Editing a minibinder for a GIY-YIG nuclease family protein

The target is a GIY-YIG nuclease family protein from Bacillota.

Target sequence: MDDYEFKGVKLTPKVFEKLLIQLFDGKQFERKDAIDKIRKYHVENGGIVEENRDLVSVFKKASQNLKSSNSGLTNKSYGDWELHYQVKELQGVVEHVEDKTIDYAVDEIFGSGDNSVYLYYYDIYKRLAEEHGETTWPCKIGRTDRDPIQRVIGQAGTCYPELPHVALIIHCDDSSLLENAVHNVLKAQNKWMSSAPGTEWFVTSPDKVKKIYFMIQEEK

Starting binder: SEEEERERRRQEYARIFRRAMRLLKEEGGLEVVIKYLQYVIEYAEHNDVVSTEDVKKVFEEVMGE

Modelled complex:
């Protein structure tokens, strides 16, 4: 009874993450069911849930953190989730990135602010598209509130024999809003690679994403 | 304050949403706009940056132009 780690602790996104791993590893679940079970479990073991706490918001933050750390959380469809938790040292990404100093060339950098939206791709996919006369290829479009080059290096790890080609870094004040805006435009245009790992791969190009950015950010 | 920051984010997203919807209406017509609305509503359910009422308002405005 006295060994509950979060006895007397509020149900924060960080606590919710740990409970989600503990209770739902290896399971498929709906958001509502996860919220209800975790709230009940936390309170039953002596944790605190503030009256009027927005647990949907807590879930959103926790799931975002697990997705961004590559911890095995997958959104299969609206409201449906699956978790196969991966131990961080098995990911290998942090250790390999720390061993290298990389002088990264970036094609274009624009905007201002301490957040970033970035676009990268692997050259082989661009070359293949060009050989077939196409002007779009698989591009990853993500965001960070830290150094975008370090974010890209962390995602790439050592699984490929070449580094990602970073075509765009767009500095902004709120990368969550900007990334979502770009993603939703591309999804509406049927450019989303929904079967790719994660949620950030699109068949597009740096030029097309740049045009979307200027259309949605600048006043004419 | 937190409430002022939330309102600022909502106003920013509303501007972005309106501009994106106009772009998509002009390039892809109603079908593409409806798909865009579905993704915007999904985002609204996971975040505090846009309300369903705001989405309806902007949709009616843009489609009535």
């Amino acid at each position: 009874m006295d060994d509950y780690e979060f006895k007397g602790v509020k149900l924060t996104p960080k606590v919710f993450e740990k409970l989600l791993i503990q209770l739902f590893d290896g399971k498929q679940f709906e958001r509502k069911d996860a919220i209800d079970k975790i709230r009940k479990y936390h309170v039953e073991n002596g944790g605190i849930v503030e009256e009027n706490r927005d647990l949907v918001s807590v879930f959103k933050k926790a799931s975002q953190n697990l997705k961004s750390s590559n911890s095995g959380l997958t959104n299969k469809s609206y409201g449906d989730w699956e978790l196969h938790y991966q131990v961080k040292e098995l990911q290998g990404v942090v250790e390999h990135v720390e061993d290298k100093t990389i002088d990264y060339a970036v094609d274009e950098i624009f905007g201002s602010g301490d957040n970033s939206v970035y676009l990268y791709y692997y050259d082989i996919y661009k070359r293949l598209a060009e050989e077939h006369g196409e002007t779009t290829w698989p591009c990853k479009i993500g965001r960070t509130d830290r150094d975008p080059i370090q974010r890209v290096i962390g995602q790439a790890g050592t699984c490929y024999p070449e580094l990602p080609h970073v075509a765009l870094i767009i500095h902004c004040d709120d990368s969550s809003l900007l990334e979502n805006a770009v993603h939703n435009v591309l999804k509406a245009q049927n450019k989303w690679m929904s079967s790719a790992p994660g949620t950030e791969w699109f068949v597009t190009s740096p030029d097309k994403v740049k045009k979307i950015y200027f259309m949605i950010q600048e006043e004419k | 304050s937190e409430e002022e920051e939330r309102e600022r984010r909502r106003q920013e997203y509303a501007r972005i949403f309106r501009r994106a919807m106009r772009l998509l209406k002009e390039e892809g017509g109603l079908e593409v706009v409806i798909k865009y609305l579905q993704y915007v509503i999904e985002y609204a359910e996971h975040n505090d940056v846009v309300s369903t009422e705001d989405v309806k308002k902007v949709f009616e405005e843009v489609m009535g132009e």

All structures and binding outcomes here are computed predictions, not measurements.

1. Q: How does Tyr43Pro with Ala44Thr look for predicted binding? A: Unremarkable, with binding about unchanged. In the binder's second helix, Tyr43 hydrogen-bonds to target Ser176 and rests against Asn180. Pro43 keeps neither contact, and position 44 makes no lasting contact with either side chain. A new hydrogen bond from binder Glu27 to target Gln189 may help offset the losses. The starting binder remains the parent.

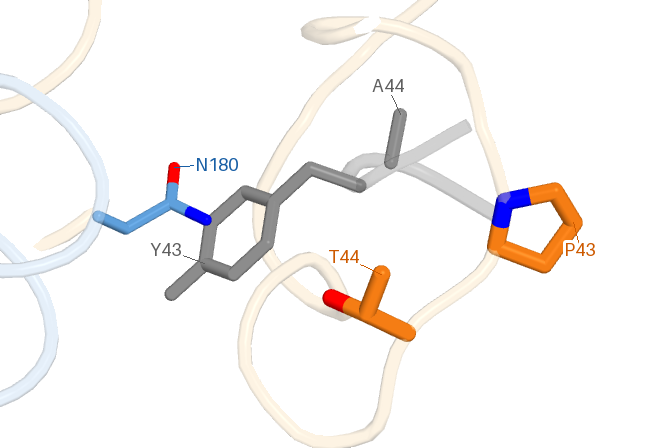
Tyr43Pro and Ala44Thr near target Asn180, with old side chains in gray, new ones in orange and target residues in blue. The close-ups each come from a single predicted structure, whose polar contacts are dashed; some don't hold up in repeat predictions, and the text doesn't count them.

2. Q: Evaluate Ala20Pro with Tyr43Glu: is the predicted binder better, worse or equivalent? A: Worse, and it cannot be placed reliably on the target. Ala20, in the first helix, only grazes target Val185 and Ile216. Proline could distort that helix, while glutamate replaces the ring beside target Asn180 with a charge. Neither edit is isolated, and both are dropped.

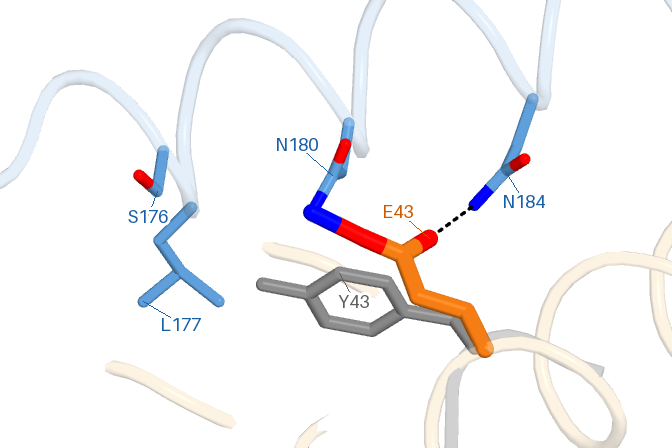
Tyr43Glu with target Ser176, Leu177, Asn180 and Asn184.

3. Q: Does predicted binding survive Ile16Ala intact? A: No, it weakens. Ile16, in the first helix, leans against target Ile216, whereas the alanine design finds no dependable binding position. A lone methyl group probably leaves too much of this hydrophobic spot unfilled. The parent keeps Ile16.

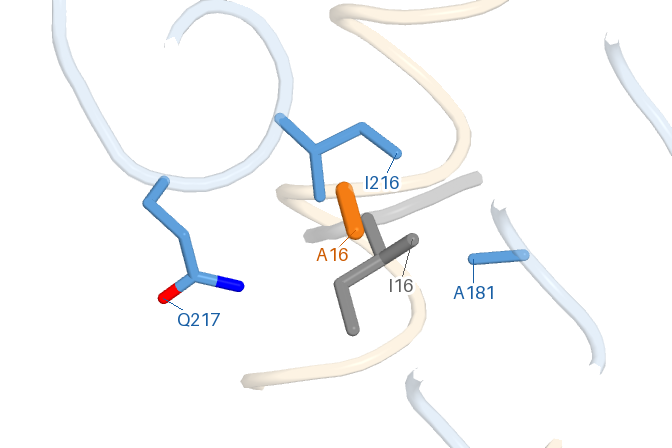
Ile16Ala with target Ala181, Ile216 and Gln217.

4. Q: Does His46Tyr hurt predicted binding? A: No, it is essentially unchanged. Neither ring holds a contact with the target from this spot late in the second helix. Binder Glu27 again gains a hydrogen bond to target Gln189, with no evident benefit. The edit is not kept.

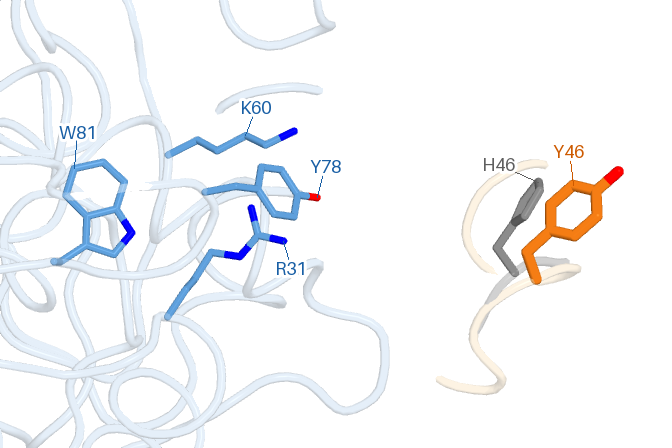
His46Tyr with target Arg31, Lys60, Tyr78 and Trp81.

5. Q: True or false: Asn47Val would outperform the parent in predicted binding. A: False, the two would roughly tie. This loop position makes no stable target contact as either residue. Elsewhere, the Glu27 bond to target Gln189 appears, while binder Tyr43 and Val49 release target Ser176 and Leu177, respectively. The parent stands.

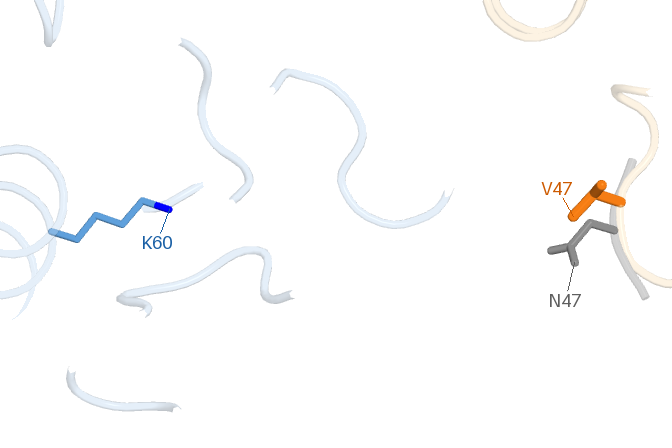
Asn47Val with target Lys60.

6. Q: How does Glu12Tyr with Tyr39Leu look for predicted binding? A: Promising: binding improves. In the first helix, Tyr12 retains glutamate's contact with target Leu177 and adds a hydrogen bond to Gln217. In the second, Leu39 retains tyrosine's contacts with target Asn184 and Lys187 and also reaches Ala188. Binder Tyr43 loses its bond to target Ser176. Better coverage of nonpolar surface could explain the gain, though neither edit can be credited alone. This design becomes the parent.

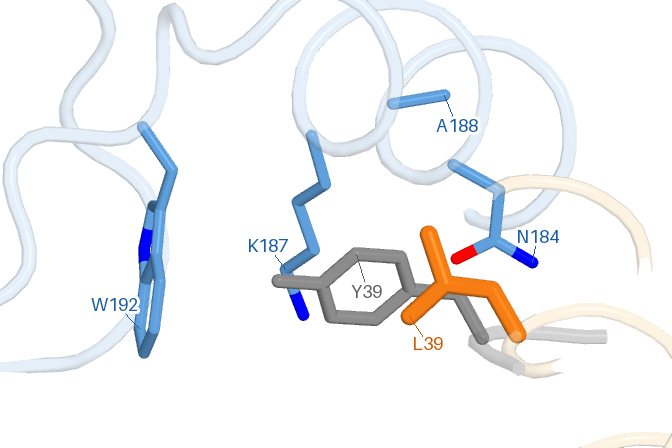
Tyr39Leu with target Asn184, Lys187, Ala188 and Trp192.

7. Q: Evaluate Ile16Leu: is the predicted binder better, worse or equivalent? A: Better. Isoleucine touches target Ala181 and Ile216 in this parent, and leucine extends the set to Leu177 and Leu178. The two are the same size, but leucine branches farther from the backbone, which seems to fit this hydrophobic pocket more closely. Binder Tyr12 also meets target Asp174, while binder Arg19 loses a hydrogen bond to the backbone of target Glu218. Leu16 is carried forward.

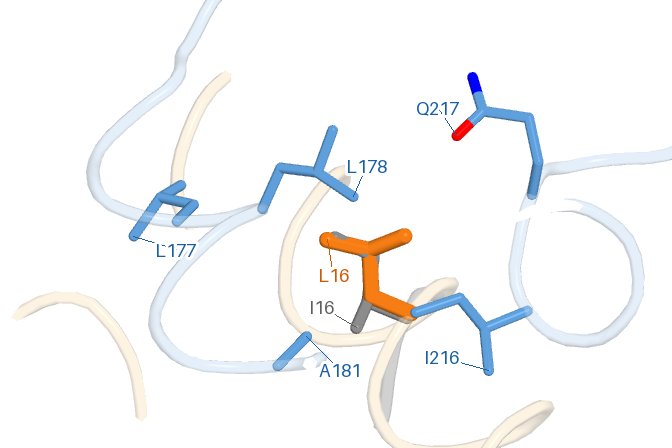
Ile16Leu with target Leu177, Leu178, Ala181, Ile216 and Gln217.

8. Q: Does predicted binding survive Ala20Gln intact? A: No, it weakens sharply. Where alanine just brushes target Val185 and Ile216, glutamine presses against both, and against Ala181. Meanwhile, binder Arg9, Tyr12 and Leu16 lose target Leu177, Asp174 and Leu178, respectively. The longer side chain probably wedges the first helix away and puts a polar amide among nonpolar groups. Ala20 stays.

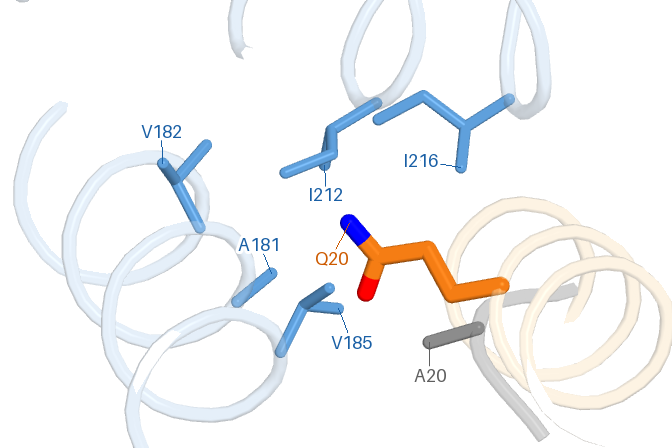
Ala20Gln with target Ala181, Val182, Val185, Ile212 and Ile216.

9. Q: Does Tyr36Phe hurt predicted binding? A: No, it helps. Both rings lie against target Asn184, Val185 and Ala188 from the second helix, so the contacts alone do not explain the gain. Tyrosine's hydroxyl has no hydrogen bond to the target, and removing it may avoid the cost of burying an unpaired polar group. Phe36 joins the parent.

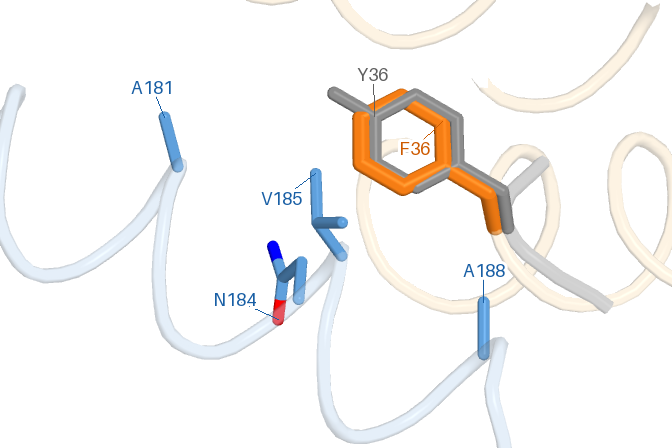
Tyr36Phe with target Ala181, Asn184, Val185 and Ala188.

10. Q: True or false: Leu16Tyr with Arg19Lys would outperform the parent in predicted binding. A: False, it would fall far short, and its placement on the target is uncertain. Tyrosine may be too bulky for the pocket that Leu16 fills. One helical turn along, Arg19 lies against target Ile216 and hydrogen-bonds to its backbone, an arrangement the shorter lysine may not reproduce. Either edit or both could be responsible, and neither is kept.

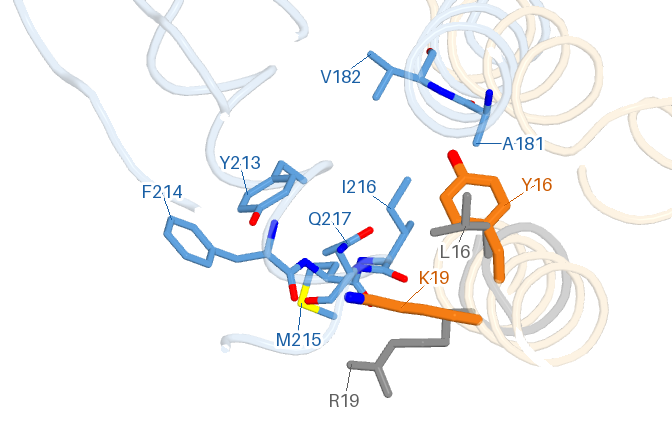
Leu16Tyr and Arg19Lys overlaid on the parent complex, with target Ala181, Val182 and Tyr213 through Gln217.

11. Q: How does Leu16Val with Glu27Asn look for predicted binding? A: Poor; binding deteriorates greatly. Val16 holds none of leucine's pocket contacts, and neutral Asn27 loses the salt bridge that Glu27, late in the first helix, now makes with target Lys211. The binder shifts, parting its Tyr12 from target Asp174 and its Phe36 from target Ala188. Two likely anchors vanish together, so their effects cannot be separated. The parent is unchanged.

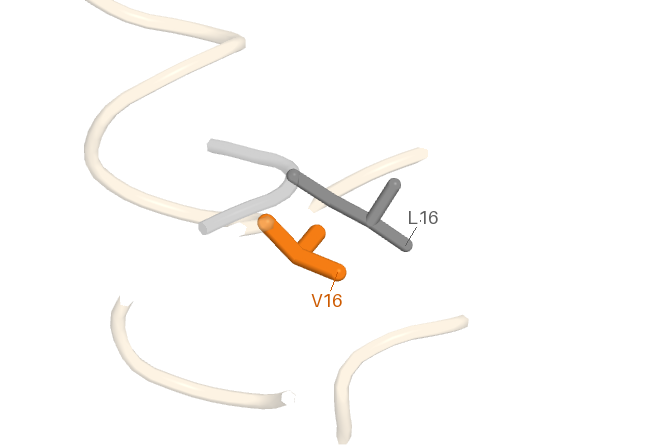
Leu16Val, with the parent overlaid on the new pose and no target residue near enough to draw.

12. Q: Evaluate Thr52Pro: is the predicted binder better, worse or equivalent? A: Worse. Position 52, in the third helix, has no persistent target contact before or after, so the contacts offer no explanation. Proline might disturb the binder's own fold. Thr52 stays.

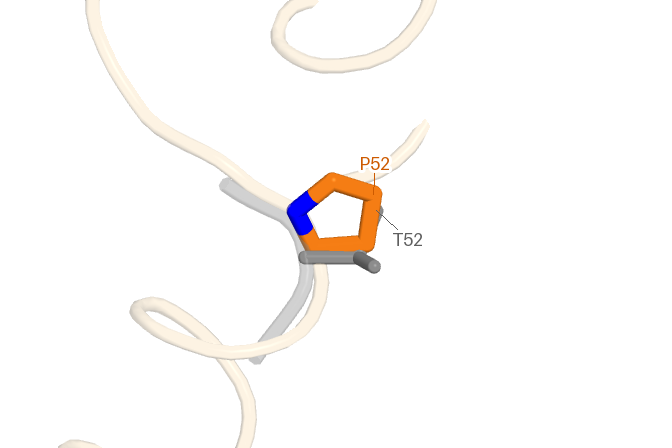
Thr52Pro, with no target residue near enough to draw.

13. Q: Does predicted binding survive Arg9Leu intact? A: No, it weakens severely. Arg9, early in the first helix, forms a salt bridge with target Asp174 and lies along Leu177. Leucine preserves only the nonpolar contact. Binder Tyr12 also loses target Asp174, and binder Leu16 trades target Leu177 for Gln217. The charge pair apparently keeps this end of the helix seated, and the parent retains it.

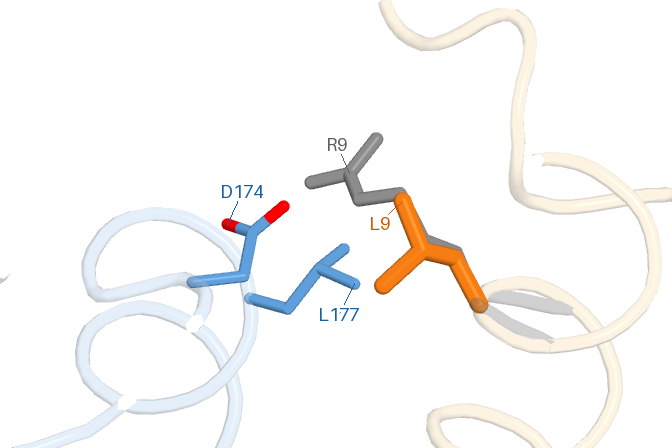
Arg9Leu with target Asp174 and Leu177.

14. Q: Does Leu16Ile hurt predicted binding? A: Yes, it hurts a great deal. Restoring the original residue in this parent leaves only the contact with target Ala181, giving up Leu177, Leu178 and Ile216. Together with design 7, this suggests that the pocket selects for shape as well as hydrophobicity. Leu16 stays.

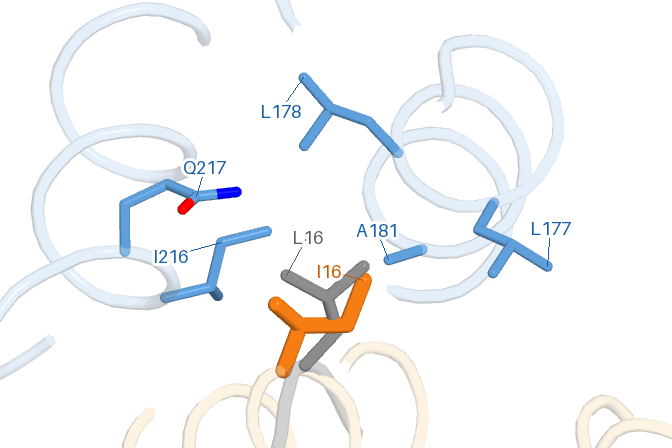
Leu16Ile with target Leu177, Leu178, Ala181, Ile216 and Gln217.

15. Q: True or false: Glu27Arg would outperform the parent in predicted binding. A: False, it would do much worse, with no trustworthy bound arrangement. Glu27 pairs with target Lys211, and arginine reverses its charge, probably turning attraction into repulsion. The edit is dropped.

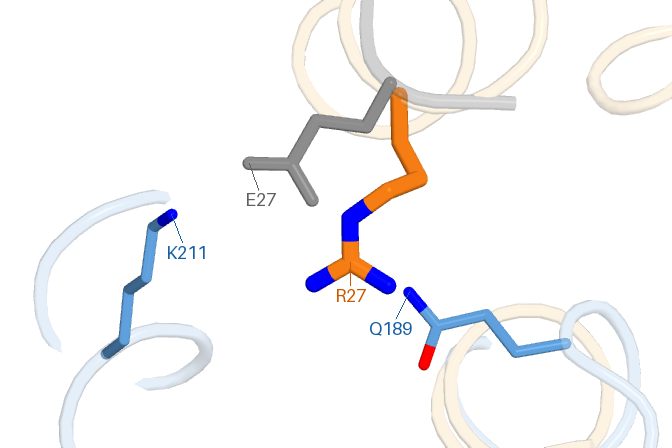
Glu27Arg overlaid on the parent complex, with target Gln189 and Lys211.

The best overall is design 9, which carries Glu12Tyr, Ile16Leu, Tyr36Phe and Tyr39Leu. It is predicted to bind far better than the starting binder, and its interface is modelled with confidence.

Final binder: SEEEERERRRQYYARLFRRAMRLLKEEGGLEVVIKFLQLVIEYAEHNDVVSTEDVKKVFEEVMGE

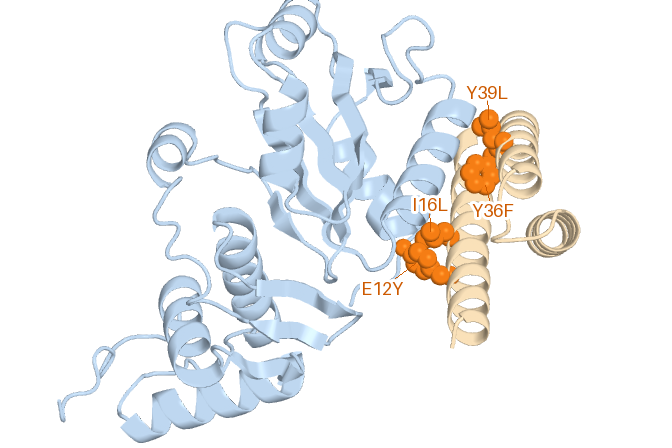
The final complex, with the target in pale blue, the binder in pale orange and the side chains that differ from the start as orange spheres.

For this target, the predictions favor a closely fitted hydrophobic center flanked by complementary charges. On the binder's first helix, leucine is the best residue tried at position 16, where it fits among target Leu177, Leu178, Ala181 and Ile216. Small Ala20 is favored beside it. Positive Arg9 meets target Asp174 at one end, and negative Glu27 meets target Lys211 at the other. Between them, binder Tyr13 and Arg19 hydrogen-bond to target Asn180 and the Ile216 backbone, respectively.

On the second helix, the predictions favor hydroxyl-free Phe36 against target Asn184, Val185 and Ala188. Binder Tyr12 and Leu39 are favored as a pair, while binder positions 43, 44, 46 and 47 tolerate some change in the starting design. The predictions argue against shrinking or reshaping Leu16, crowding position 20 with glutamine, removing the charge at 9, reversing it at 27, or placing proline at 52.